The target is a MarR family protein, from a group of bacterial transcriptional regulators. Its site is mostly helical, with hydrophobic patches flanked by many acidic residues and some basic ones.

Target sequence: MTKEYVSRKLHSLSNLIMRYFDNSPIKKSLDQVTGTNGWIIGYLADHDDRVIYQKDLEKEFGITRSTASKVVNRMEQKGLIRRECVAEDARLRKLTLTPEAWDIFHKMEVDHTNLERKLMKGFSEEETEKLRGYIDRMYENMMQ

The starting design is a 63-residue minibinder, two helices joined by a serine-rich loop: MIEILKKLVEEYKKKIRRLIEAAAADDSGSSSSSSSVSGYELWFLVEPYTYLKRKLERAERRS

Co-folded model of the target and the binder:
């Protein structure tokens, strides 16, 4: 009997997960609405717990001010991002998602929710939580 | 082992930077390679990058 390494199973599973997203009917419709810069919607939604400025994008991704401006300007023109004044300093403009962009983010989240339901079908809540812990332990082992 | 995670984070960052720049240049008409960039697909690189970066930050605080 061939021994099945956990690492090989994880690699194969990751490929299946990526194929699931590549084949998503939502991907085409979202790209048509958001254009090529739509990735920023997910980023801002995931960091909604803090204030994000354009310079934070520059630092986070190592992109130029010109590139960051192009991304933000195009998304603002599409009505998906808004620049808003910060009460502490009127020269600073935070980046926020419009209601339309939040709707798009929630559609992106549908793909993740559908994948999670499919991936974890038949698992109890207790089993799922243990699995998350096992994966976290694997991360810690690889970082030591 | 933190060094391995640092290298992985930097490799993600470089790839993401290139794709963001290609995505931002899409309307210029001067770059043929940017025509294949999907904002949806790029998000699936950004999301794990931010997750790994948080893992690195926690590891550095504990060291």
């Amino acid at each position: 009997m061939t021994k099945e390494y956990v690492s090989r199973k994880l690699h194969s599973l990751s490929n299946l997960i990526m194929r699931y997203f590549d084949n998503s009917p939502i991907k085409k419709s979202l790209d048509q609405v958001t254009g090529t810069n739509g990735w920023i919607i997910g980023y801002l939604a995931d960091h909604d717990d803090r204030v994000i400025y354009q310079k934070d994008l520059e630092k986070e991704f190592g992109i130029t001010r010109s590139t960051a401006s192009k991304v933000v300007n195009r998304m603002e023109q599409k009505g998906l991002i808004r620049r808003e004044c910060v009460a502490e300093d009127a020269r600073l403009r935070k980046l926020t998602l419009t209601p339309e962009a939040w709707d798009i983010f929630h559609k992106m989240e549908v793909d993740h929710t559908n994948l999670e339901r499919k991936l974890m079908k038949g698992f109890s809540e207790e089993e799922t939580e243990k699995l998350r812990g096992y994966i976290d332990r694997m991360y810690e082992n690889m970082m030591q | 082992m933190i060094e391995i995670l640092k290298k992985l984070v930097e490799e993600y960052k470089k790839k993401i930077r290139r794709l963001i720049e290609a995505a931002a240049a899409d309307d210029s008409g001067s770059s043929s390679s940017s025509s294949s960039v999907s904002g949806y697909e790029l998000w699936f690189l950004v999301e794990p990058y931010t997750y790994l970066k948080r893992k690195l930050e926690r590891a550095e605080r504990r060291s």

Nothing here is measured in a lab: the structures are predicted, and each effect is judged from the computed interface. Each mutant is compared with the best design so far, called the reference.

## Mutant 1: position 47

The mutation is E to R at position 47, in the binder's second helix. E47 hydrogen-bonds to target H112 but sits near the like-charged D46. As modeled, the change appears to enhance binding. R47 forms salt bridges with target D46 and E109, so repulsion probably gives way to attraction. Binder E21 also gains hydrogen bonds to target T64 and T67. This becomes the reference.

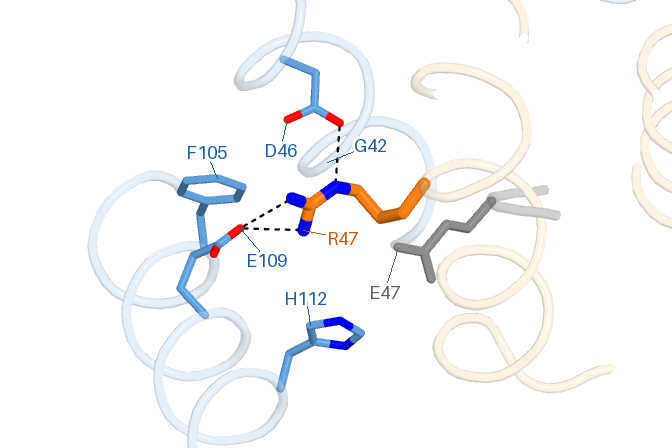
E to R at position 47, with the old side chain gray, the new one orange, and target residues including D46, E109 and H112 blue. Here and below, any dashes link polar atoms that lie close in one sampled model; a bond that most other predictions lack is treated as absent in the text.

## Mutant 2: positions 11 and 37

This pairs E to D at position 11 with V to T at position 37. First-helix E11 grazes target M143, and loop residue V37 rests against target T36. The binder probably holds just as tightly. D11 has no stable contact and T37 only brushes T36, suggesting that this packing matters little. The reference stays.

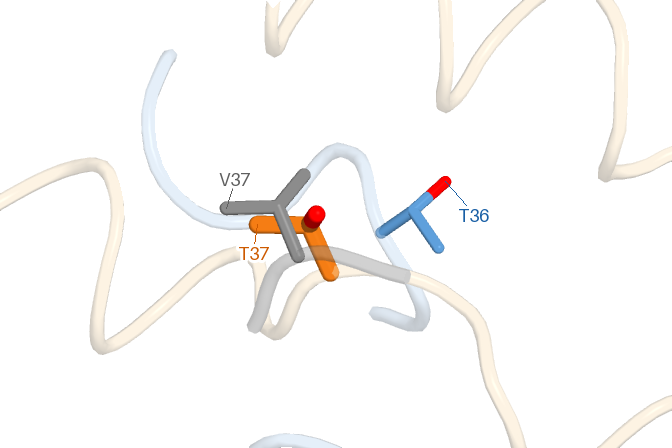
V to T at position 37, beside target T36.

## Mutant 3: positions 43 and 44

Next come W to M at position 43 and F to W at position 44, in the second helix. W43 touches target L30, I41, G42 and M108, while F44 touches M18 and F21. The predicted binder is neither tighter nor weaker. M43 meets target W39, G42 and M108, and W44 meets H112, perhaps an even trade in packing. Neither is kept.

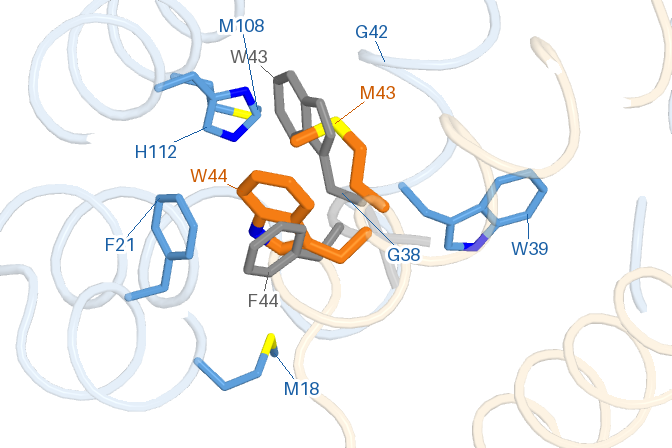
W to M at position 43 and F to W at position 44, with target F21, W39, M108 and H112.

## Mutant 4: positions 40 and 44

The mutations are Y to F at position 40 and F to P at position 44. Y40 lies against target F21, K27, L30 and M108 and hydrogen-bonds to D31 and D111; F44 touches M18 and F21. Bearing both, the binder is predicted to bind far less strongly. F40 retains much of the packing but lacks the hydroxyl for D111, and P44 makes no lasting contact. Proline may also distort the helix, though the effects cannot be separated. Both are dropped.

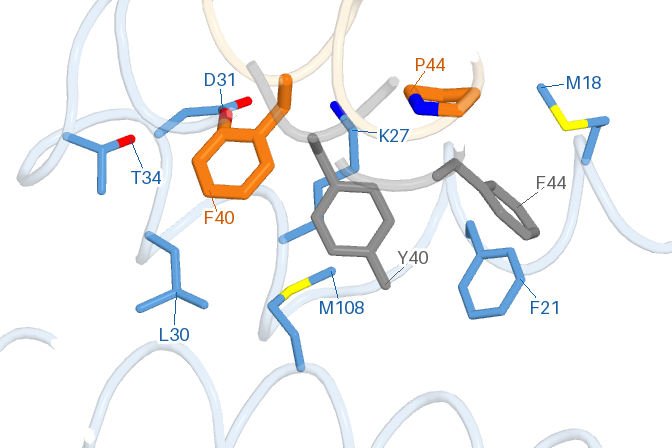
Y to F at position 40 and F to P at position 44, with target M18, F21, L30 and D31.

## Mutant 5: position 27

Here D to K at position 27 reverses the charge of a loop residue paired with target R74. In the model, binding appears unaffected. K27 finds no stable partner, so the salt bridge seems dispensable. The reference is unchanged.

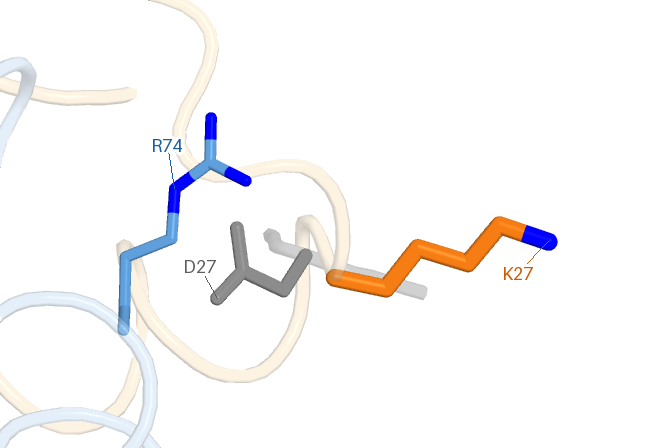
D to K at position 27, near target R74.

## Mutant 6: positions 4 and 27

This combines I to T at position 4 with D to P at position 27. First-helix I4 touches target E140 and M143, and D27 pairs with R74. Predicted binding is about as tight as before. Neither new residue keeps a contact, suggesting that both positions are peripheral. Neither mutation is retained.

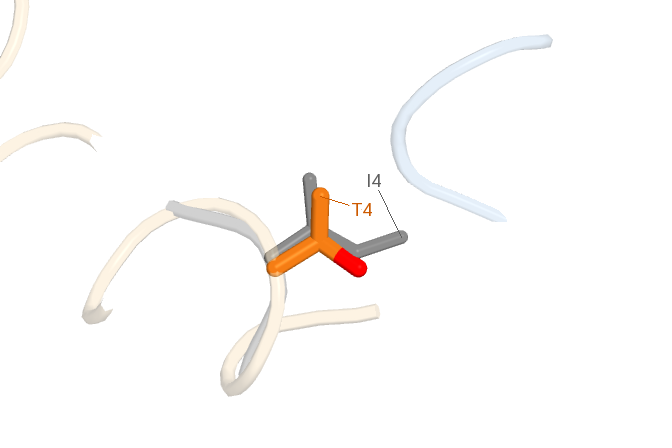
I to T at position 4, with the old binder overlaid on the new pose and no target residue close enough to draw.

## Mutant 7: positions 41 and 43

The second helix takes E to D at position 41 and W to N at position 43. E41 has no stable contact in the reference, while W43 sits against target L30, I41, G42 and M108. Once both are introduced, the binder is predicted to become tighter. D41 forms a salt bridge with target K27, despite nearby D22. N43 hydrogen-bonds to the backbone of target G38 and G42, where the missing side chains plausibly let a small amide approach. Either mutation could be responsible, and both enter the reference.

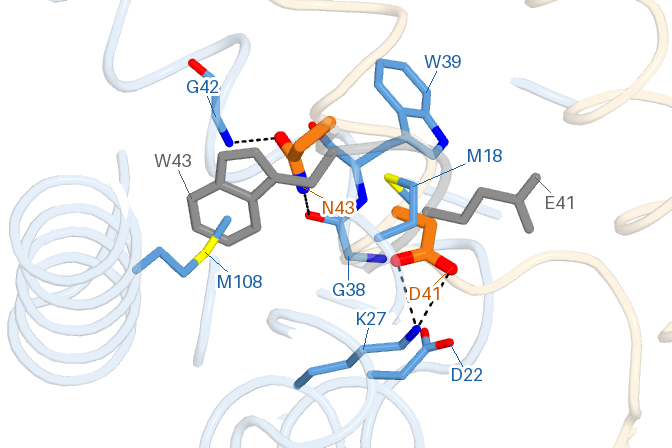
W to N at position 43 and E to D at position 41, with target D22, K27, G38 and G42.

## Mutant 8: position 39

The mutation is G to Y at position 39, at the start of the second helix. The G39 backbone hydrogen-bonds to target D31 and G35. With tyrosine, the binder is expected to bind less strongly. Y39 takes up the sort of contacts Y40 makes, including target F21, L30 and D111, but the pose shifts and binder E21 loses target I63, T64 and T67. The ring likely fits only by displacing the binder. Glycine stays.

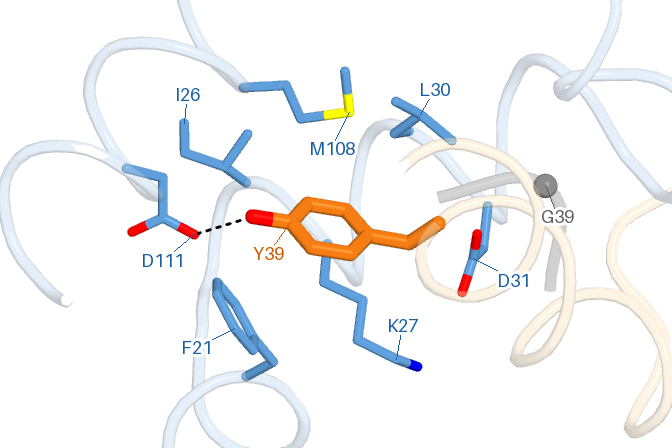
G to Y at position 39, with the old binder overlaid on the new pose near target F21, L30, D31 and D111.

## Mutant 9: position 39

Now G to H at position 39 replaces the same glycine bonded to target D31 and G35. This appears to impair modeled binding. H39 touches target L30 and M108, but both backbone bonds disappear, as do those E21 contacts. The added packing apparently cannot replace a close backbone approach, and the reference stands.

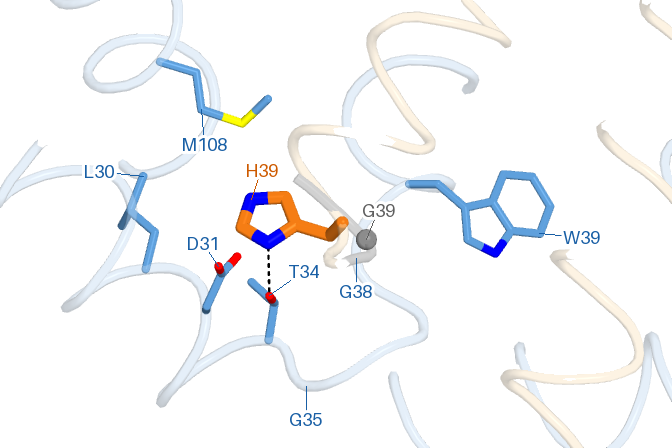
G to H at position 39, with target L30, D31, G35 and M108.

## Mutant 10: positions 29 and 55

This joins G to D at position 29, in the loop, with K to R at position 55, in the second helix. Neither old residue has a stable contact in the reference. The pair probably leaves the binder holding less tightly. D29 stays free, while R55 touches target Y139 and pairs with E140. Binder V37 and N43 lose hydrogen bonds to target T36 and G42, which may outweigh that gain, but the cause is unclear. Both are discarded.

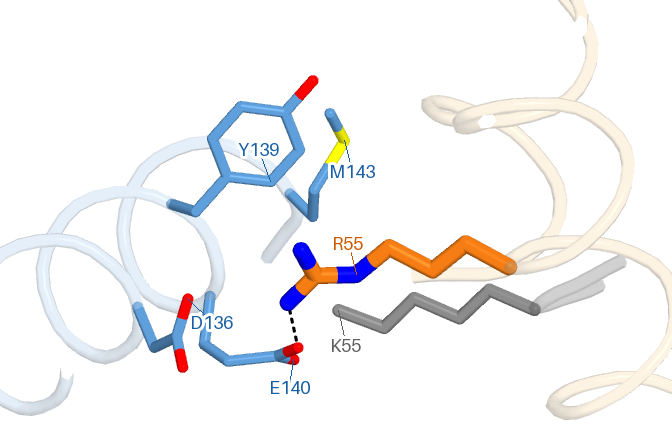
K to R at position 55, with target D136, Y139, E140 and M143.

## Mutant 11: positions 11 and 49

The mutations are E to M at position 11 and Y to H at position 49. E11 has no lasting contact; second-helix Y49 lies against target E60 and F61 and hydrogen-bonds to E60. Together they give a tighter binder in the prediction. M11 remains off the target, and H49 keeps the packing without the hydrogen bonds. Binder D41 gains target M18, but the contacts do not really explain the improvement. Both join the reference.

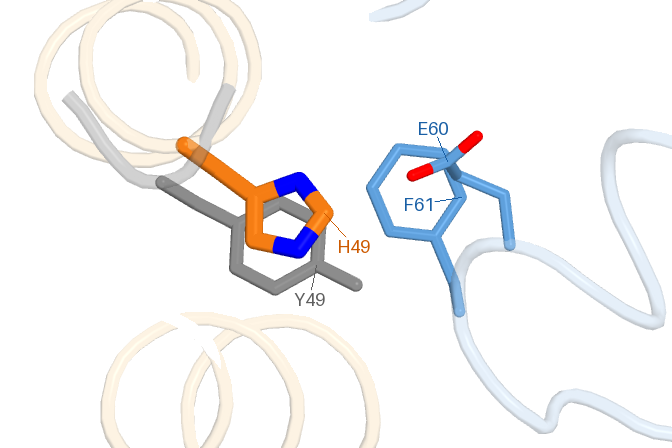
Y to H at position 49, beside target E60 and F61.

## Mutant 12: positions 27 and 30

The loop takes D to P at position 27 and S to D at position 30. D27 now pairs with target K70 and R74, while S30 has no stable partner. Bearing these, the binder has about the same predicted strength. P27 loses both salt bridges and D30 touches R74, again suggesting that the bridges are optional. The reference stays.

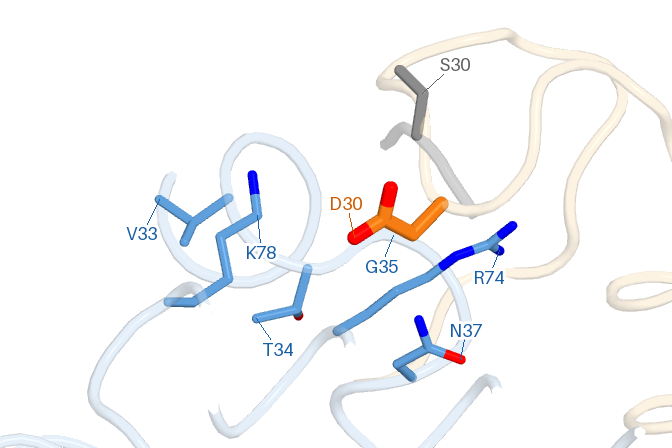
S to D at position 30, with target N37, R74 and K78.

## Mutant 13: positions 13 and 39

Here K to R at position 13 accompanies G to Q at position 39. First-helix K13 touches target F61, and G39 bonds to D31 and G35. The modeled pair appears to impair binding severely. R13 adds hydrogen bonds to the backbone of target K59 and E60. Q39 touches target L30 and G38 but loses both glycine bonds, and its neighbors V37 and Y40 lose backbone bonds too. Crowding at 39 is the likelier cause, given the single mutants, though R13 is untested alone. Neither is kept.

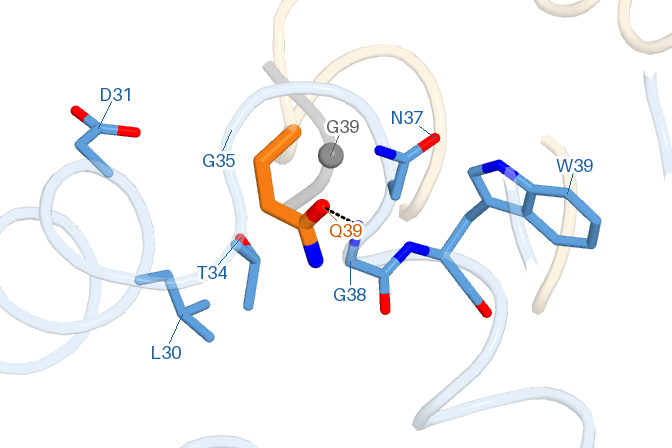
G to Q at position 39, with target L30, D31, G35 and G38.

## Mutant 14: positions 24 and 40

This pairs A to V at position 24 with Y to W at position 40. First-helix A24 contacts target T67 and K70. Y40 nestles among target F21, I26, K27, L30 and M108, bonding to D31 and D111. Binding is probably less tight. V24 still touches T67 and K70, with its backbone bond moving to R74. W40 touches only D31 and M108 and loses both hydrogen bonds. The indole may fit poorly, although valine could contribute. Both are dropped.

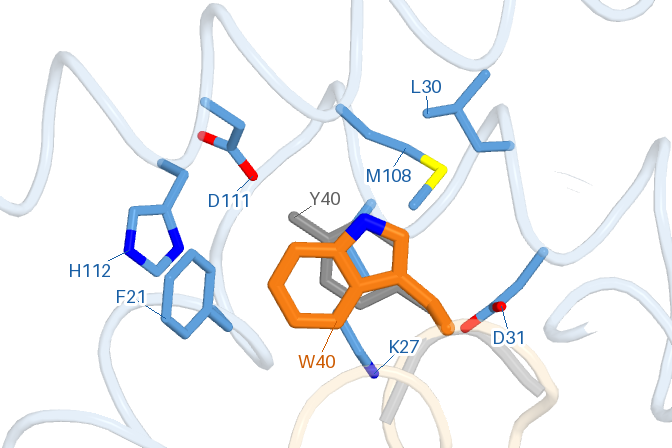
Y to W at position 40, with target F21, D31, M108 and D111.

## Mutant 15: positions 30 and 36

The loop mutations are S to H at position 30 and S to A at position 36. S30 is free, and S36 skims target T36. With both in place, predicted binding is neither tighter nor weaker. H30 is also free and A36 still skims T36, so these side chains likely contribute little. The reference holds.

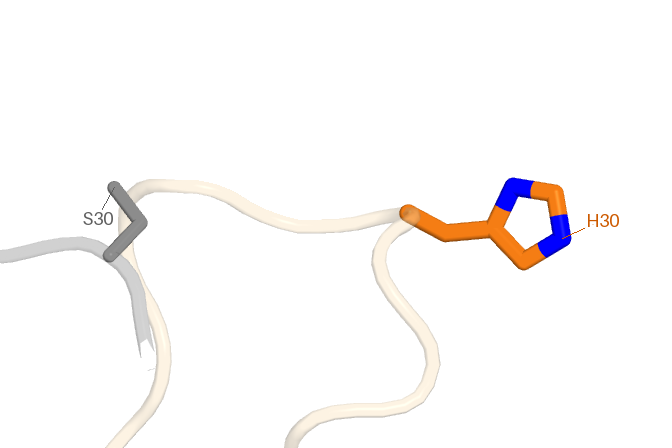
S to H at position 30, with the old binder overlaid on the new pose and no target residue near enough to draw.

## Mutant 16: positions 11 and 23

The first helix takes M to E at position 11, a reversion, and A to I at position 23. M11 has no stable contact, and A23 rests on target T36. So substituted, the binder is expected to bind less strongly. E11 is free and I23 still touches T36, but binder V37 and G39 lose backbone bonds to target T36 and D31. Isoleucine may crowd this region, or losing methionine may matter. Neither is kept.

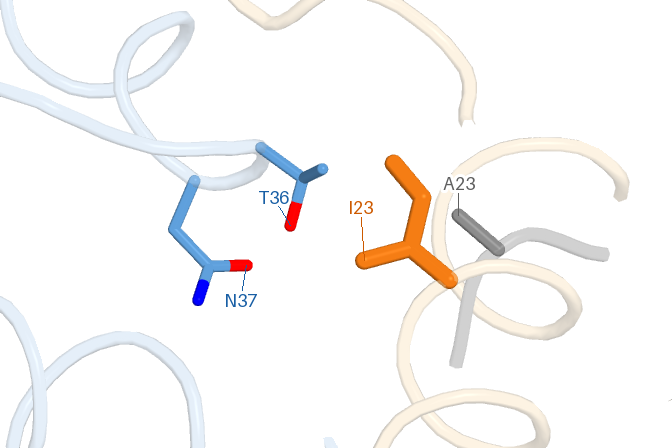
A to I at position 23, beside target T36 and N37.

## The resulting design

The best design is mutant 11: MIEILKKLVEMYKKKIRRLIEAAAADDSGSSSSSSSVSGYDLNFLVRPHTYLKRKLERAERRS

It carries M11, D41, N43, R47 and H49. Its interface is confidently modeled, and its predicted binding is far better than the starting design's.

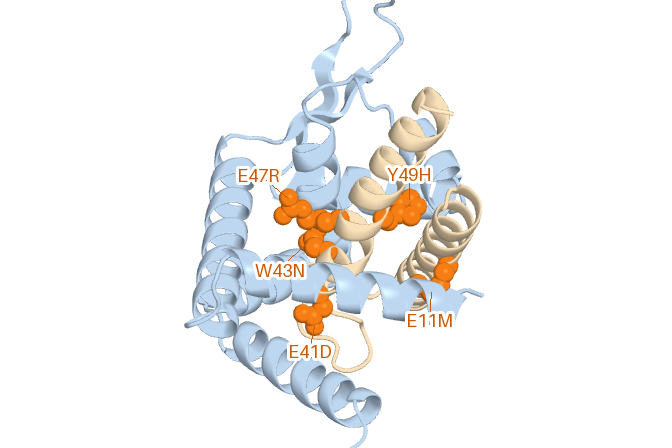
The final complex, with the target pale blue, the binder pale orange, and side chains that differ from the start as orange spheres.

## What this target wants

The predictions favor an interface centered on the early part of the binder's second helix. Glycine at 39 allows backbone bonds to target D31 and G35. Tyrosine at 40 appears suited to the hydrophobic patch while reaching D111, though it is only varied alongside other mutations. Arginine at 47, facing target D46 and E109, is the one gain traced to a single mutation. Aspartate at 41 with asparagine at 43, and methionine at 11 with histidine at 49, are favored as pairs.

The models argue against an acid at binder position 47 and bulk at 39, and less certainly against proline at 44 or branched residues at 23 and 24. Loop positions 27, 30, 36 and 37 tolerate the changes tried. Extra side-chain contacts tend not to help when they cost the backbone hydrogen bonds where the loop meets the second helix.